Nanobody variants against a bacterial dihydrolipoyllysine-residue succinyltransferase

The nanobody covered a patch of strands and loops where exposed isoleucine and proline side chains lay among glutamates and aspartates. This surface belonged to the dihydrolipoyllysine-residue succinyltransferase component of a bacterial 2-oxoglutarate dehydrogenase complex. Nothing was tested in an assay: all structures and effects on binding were model predictions.

Target sequence: MKVVMPQLGMTMQEGTLEKWLVKDGDTVEKGQPMMEITTEKLTNEIECPESGVIKLLAAEGDIIPCGGDVAEIG

Starting nanobody: QWQLVESGGGLVQAGGSLRLSCTASGRPGKYSADGWYRQTAGNEREWVAFILASGRIYYADSVKGRFTISRDNAKNTVYLQMNSLKPEDTAVYYCARRVYNLRERRLYSYWGQGTPVTVSS

Predicted starting complex, target first:
């Protein structure tokens, strides 16, 4: 399952991946905090949408458009 | 600081192609992404294509399959190959180099001057 940069507001085009809260290759649970993103100077904590093994596709400091892949959970 | 210079814009008939170039010069350093944005009259600037420092690429839905972003690190140049152009692609195209400083929690953006693209029907 691909995890994407969420659109948290109607005018949001992109977000910054500020911090990973999990490590590449971790076994994660649905609802577990996975990353912090910054949008228009607001920081949001994003939770895993599914359980499984996570593969990180983006790095801290990356600017990702809404809908752009940031991770996979398999 | 980077200085970005765009080239390759112009007038083209619908169905045609253009290749935009964006050359960055200045002090070497870390950056997060290079990208192309475009702006039409009366609208906000919108993203078109990103290429991250890692090499990952993203496209806006409106250009997928028609535009290709690429980077030549030796020339410090980012390209946008625009194929199957439509009148709706008419805009001023801007390249940008984006740097998110994690320690400062601050976004720095370095913009080119813009290169107009007109697609006639």

Numbering ran sequentially along each chain, without an antibody scheme. At the start, the nanobody's CDR2 lay over the target's stretch from L57 to D69, CDR3 reached E14, T16, E18 and the region around G61, and the framework met Q13.

Round 1 made the CDR3 edit L102->R, which was predicted to be advantageous and became the current lead. Leucine had rested against the target's E60 and G61. Arginine stayed against E60 and added a salt bridge to E18 and a hydrogen bond to its backbone. A positive side chain probably suited this acidic edge better.

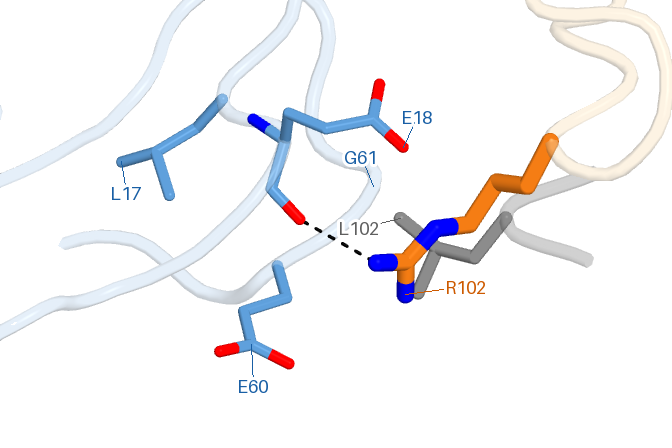
L102->R, with the old side chain gray, the new one orange and target residues L17, E18, E60 and G61 blue. Throughout, dashed lines are the polar contacts of just the one model drawn; only those that persist from model to model count as bonds in the text.

In round 2, F50->M in CDR2 was predicted to be tolerated, without a gain. The ring had touched the target's E14 and P65, whereas methionine leaned on I63. One nonpolar contact apparently substituted for another, and the current lead kept F50.

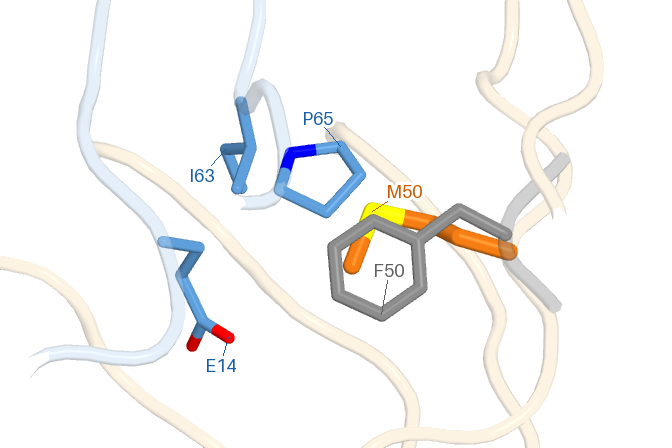
F50->M beside target residues E14, I63 and P65.

Round 3 combined Y58->F in CDR2 with R98->H in CDR3, a pair predicted to be advantageous, and both were carried forward. F58 still covered the target's I64, P65 and G68 but lost contact with D69, whose backbone now hydrogen-bonded to the binder's R56. H98 stayed against the target's I63 without arginine's salt bridge to E14. Elsewhere, the binder's R102 lost its salt bridge to E18. This round alone could not apportion the gain.

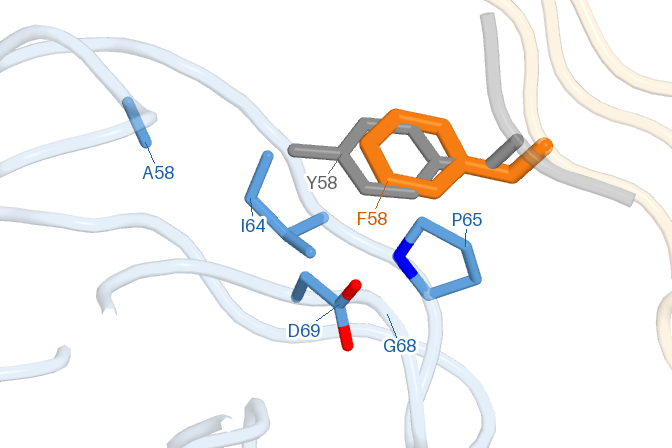
Y58->F beside target residues I64, P65, G68 and D69.

F50->Y and F58->T, in round 4, were together predicted to be severely damaging. Both phenylalanines had touched the target's P65, and the variant could not be placed reliably. Adding a hydroxyl to one ring and removing the other may have spoiled that nonpolar cover.

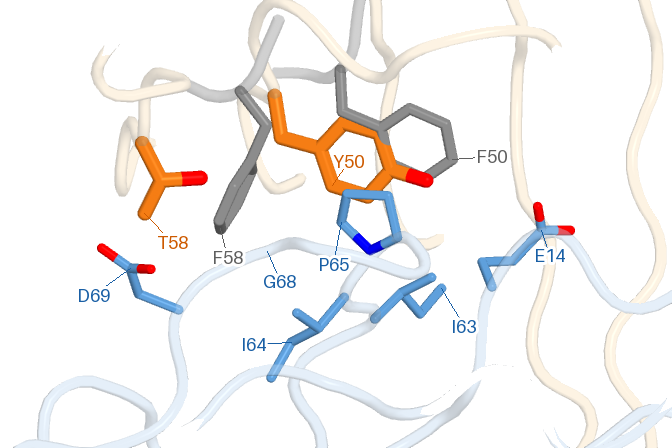
F50->Y and F58->T near target residues E14, I64, P65 and G68.

Round 5 tried R102->Y, predicted to be highly damaging. In the current lead, arginine hydrogen-bonded to the target's E18 backbone and formed a salt bridge with E60. Tyrosine bonded to the E60 backbone and lay against G61, which apparently did not make up for the lost charge.

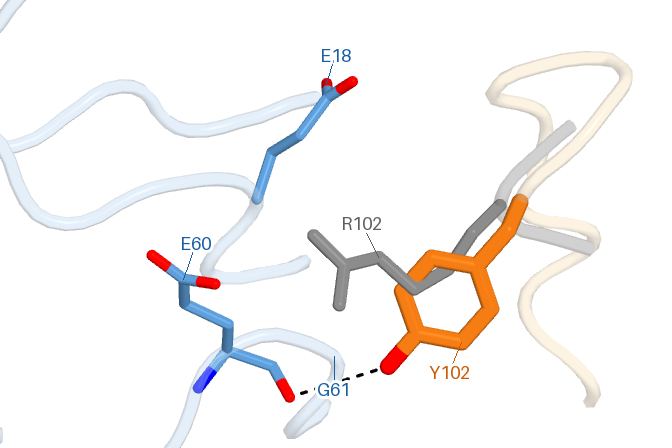
R102->Y beside target residues E18, E60 and G61.

Round 6 paired S32->P in CDR1 with R102->L, and the combination was predicted to be strongly damaging. Proline lost serine's contact with the target's I63, although the binder's A33 took it up. Leucine only grazed the target's G61, replacing neither of arginine's polar links to E18 and E60.

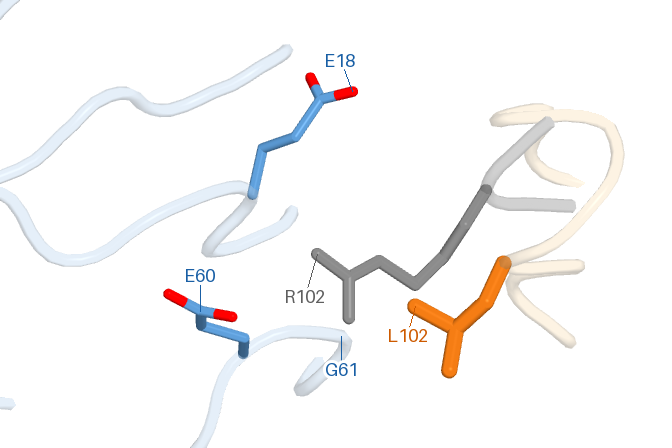
R102->L beside target residues E18, E60 and G61.

In round 7, L52->Y in CDR2 and R102->S were jointly predicted to be severely damaging. L52 had sat against the target's D62, and R102 had linked E18 and E60. No trustworthy arrangement of the complex emerged, so contacts could not distinguish the effect of added bulk from that of lost charge.

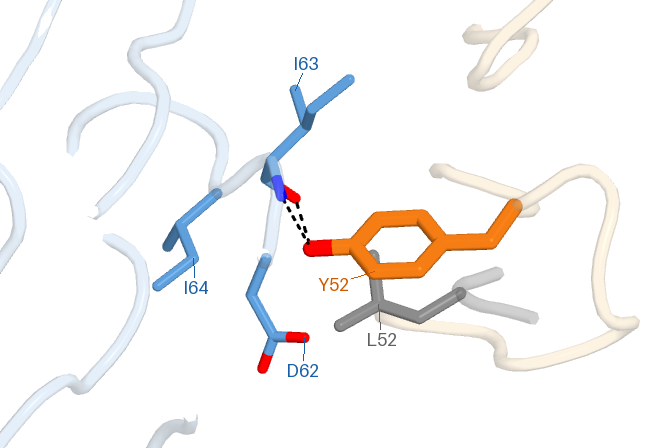
L52->Y beside target residues D62, I63 and I64.

The reversal H98->R, in round 8, was predicted to be damaging. Arginine kept contact with the target's I63 and regained the salt bridge to E14, but the binder's framework lost Y37's hydrogen bond to E14 and E44's contact with T11. This isolated a benefit of histidine, perhaps because the shorter side chain let the framework settle against the target.

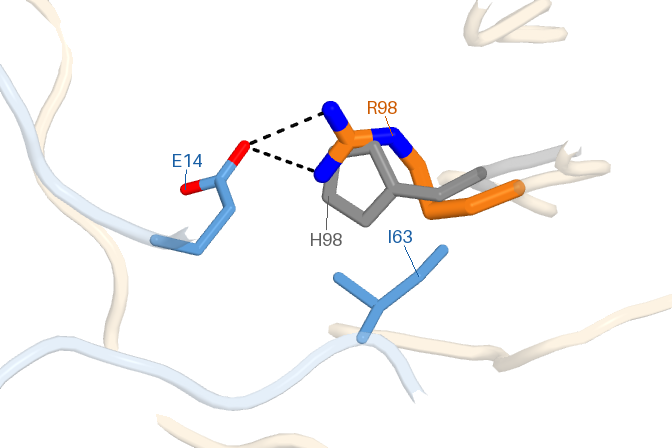
H98->R beside target residues E14 and I63.

Round 9 brought S32->P together with R102->K; the pair was predicted to be tolerated, leaving the current lead unchanged. The binder's A33 again took over the contact with the target's I63, and neither new residue held a lasting contact. This variant differed from that of round 6 only in having lysine instead of leucine, suggesting that positive charge near the target's E18 and E60 mattered even without a fixed salt bridge.

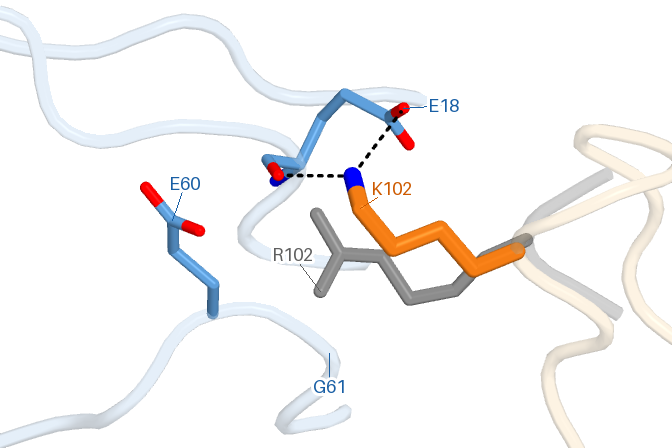
R102->K beside target residues E18, E60 and G61.

For round 10, F58->K with R102->L was predicted to be highly damaging. The model found no dependable placement for this variant. Plausibly, lysine was a poor substitute for a ring over the target's I64, P65 and G68, while leucine removed a useful charge, but their shares were not separated.

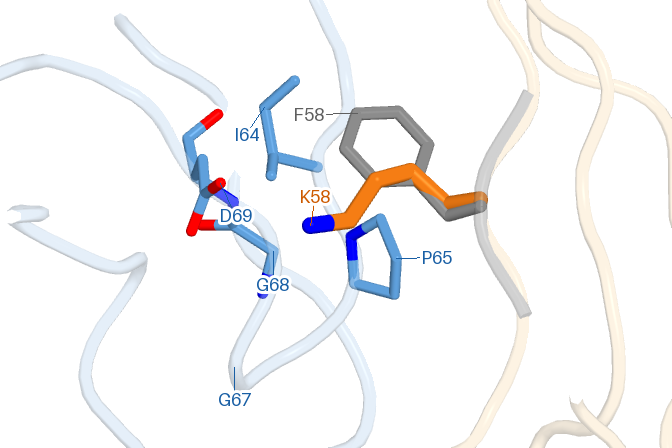
F58->K, laid onto the earlier design's pose, near target residues I64, P65 and G68.

Round 11 made L107->N in CDR3, which was predicted to be advantageous and joined the current lead. Leucine had touched the target's I63; asparagine instead hydrogen-bonded to T16. The binder's Y100 also gained contact with G61, while R102 lost its salt bridge to E60. With the binder's S32 and H98 already against I63, a polar partner for threonine may have been worth more than further nonpolar cover.

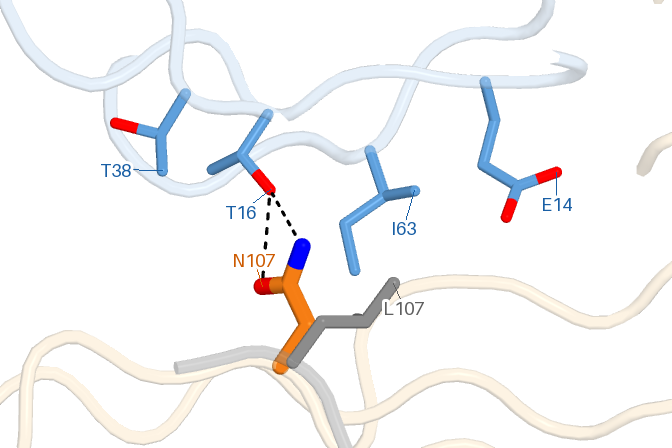
L107->N beside target residues E14, T16, T38 and I63.

L52->F and F58->S followed in round 12 and were predicted to be severely damaging. The old side chains had met the target's D62 and its I64, P65 and G68 patch, respectively. The new complex was too uncertain for its contacts to be read, as in the earlier pairs that removed the ring at binder position 58.

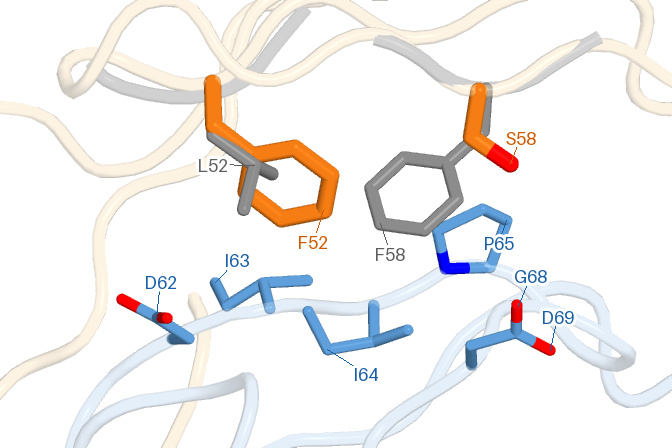
L52->F and F58->S, laid onto the earlier design's pose, near target residues D62, I64, P65 and G68.

Round 13 coupled R56->K in CDR2 with R105->E in CDR3, a change predicted to be damaging. Lysine kept the hydrogen bond to the target's L57 backbone but lost the packing there and the bond to D69. Glutamate replaced a salt bridge to the target's E18 with a nearby like charge. Either the lost contacts or repulsion could have explained the decline.

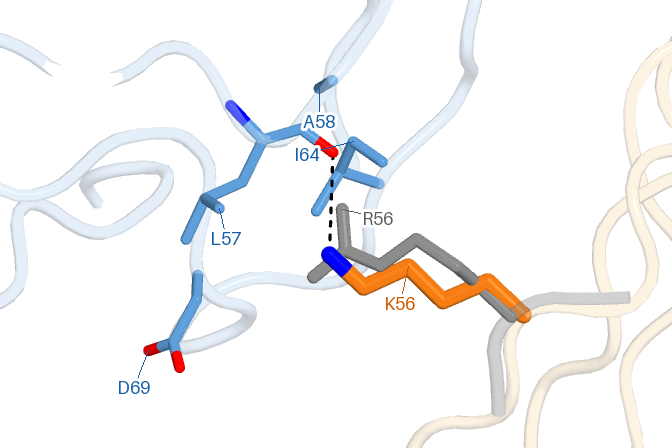
R56->K beside target residues L57, A58, I64 and D69.

In round 14, Y100->T with R105->H, both in CDR3, was predicted to be damaging. Tyrosine had spanned the target's T16, E18 and G61 and hydrogen-bonded to E18; threonine only bonded to the G61 backbone. Histidine offered E18 a hydrogen bond in place of a salt bridge. The binder's R102 regained its salt bridge to E60, apparently too little to compensate.

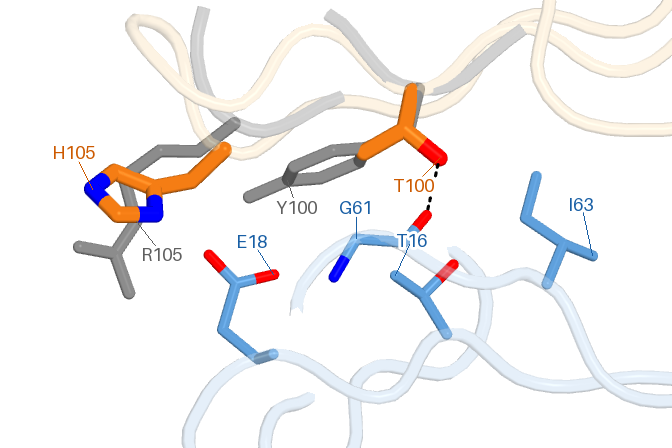
Y100->T and R105->H near target residues T16, E18 and G61.

Round 15 tested R56->F alongside R102->N, and the result was predicted to be strongly damaging. R56 had hydrogen-bonded to the target's backbone at L57 and D69, and R102 to the backbone at E60. Neither replacement kept a persistent contact.

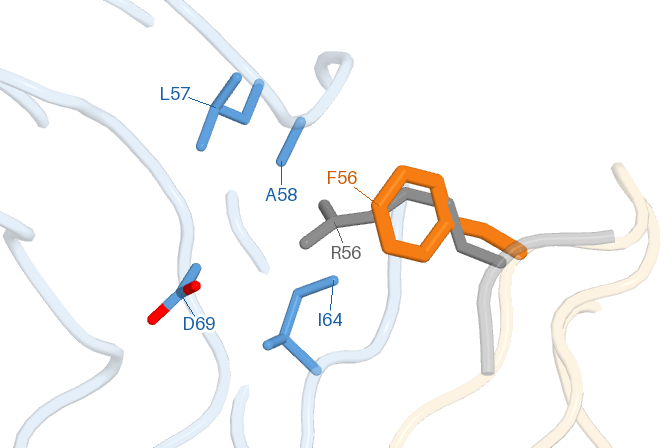
R56->F beside target residues L57, A58, I64 and D69.

R56->F alone, in round 16, was also predicted to be strongly damaging, so this edit sufficed for a large loss. Phenylalanine again made no stable contact. Its ring could not donate hydrogen bonds to the target's L57 and D69 backbone, the likely reason it fared so poorly.

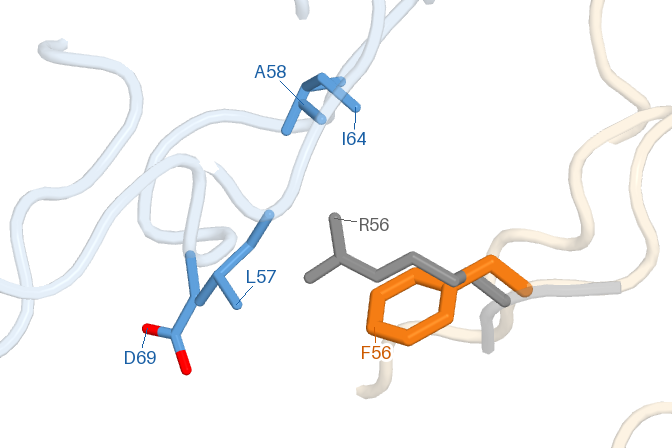
R56->F near target residues L57, A58, I64 and D69.

Round 17 made R105->K, predicted to be tolerated with no clear change, and the current lead retained arginine. Lysine lay against the target's E18 and preserved the salt bridge, suggesting that either positive side chain could serve here.

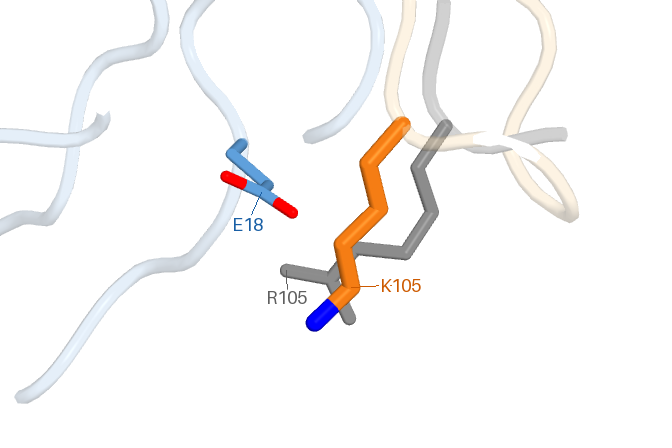
R105->K beside target residue E18.

In round 18, Y100->M was predicted to be damaging. Methionine still touched the target's T16 but lost tyrosine's contacts with E18 and G61, including the hydrogen bond to E18. A flexible nonpolar chain seemed unable to replace the broad ring and its hydroxyl.

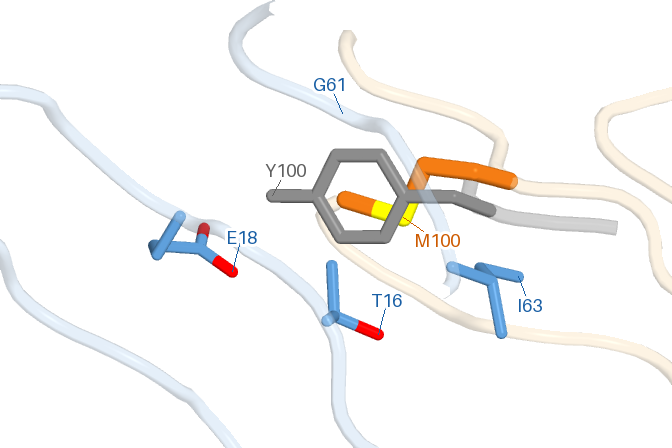
Y100->M beside target residues T16, E18, G61 and I63.

The best design overall was the lead from round 11, carrying Y58->F, R98->H, L102->R and L107->N. It ranked far above the start, although its predicted interface carried only moderate confidence.

Final nanobody: QWQLVESGGGLVQAGGSLRLSCTASGRPGKYSADGWYRQTAGNEREWVAFILASGRIFYADSVKGRFTISRDNAKNTVYLQMNSLKPEDTAVYYCARHVYNRRERRNYSYWGQGTPVTVSS

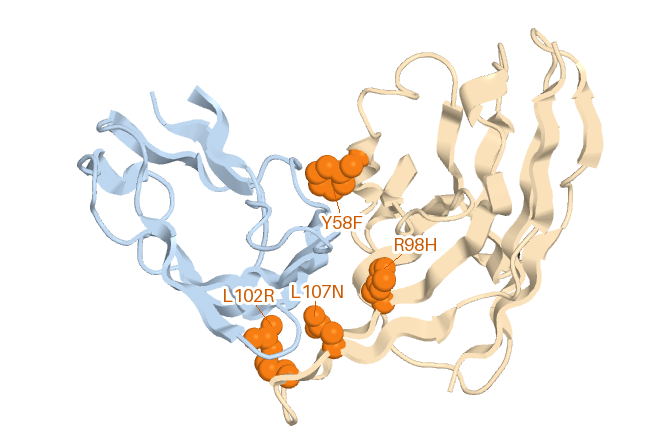
The whole final complex, with the target pale blue, the binder pale orange and side chains that differ from the start as orange spheres.

On this target, the predictions favored a nonpolar centre with positive and hydrogen-bonding side chains around it. In the centre, the binder's W47, F50 and F58 surrounded the target's P65, with methionine tolerated at 50, and histidine was preferred to arginine at 98, beside I63. Around it, they favored arginine at 56 for the target's L57 and D69 backbone, tyrosine at 100 across T16, E18 and G61, asparagine at 107 for T16, and arginine or lysine at 102 and 105 along the acidic edge formed by E18 and E60.

The predictions argued against phenylalanine at binder position 56, uncharged residues at 102 and losing the tyrosine at 100. Small polar or charged residues at 58, aromatic ones at 52 and glutamate at 105 also looked unfavorable, though these were only tried alongside other edits.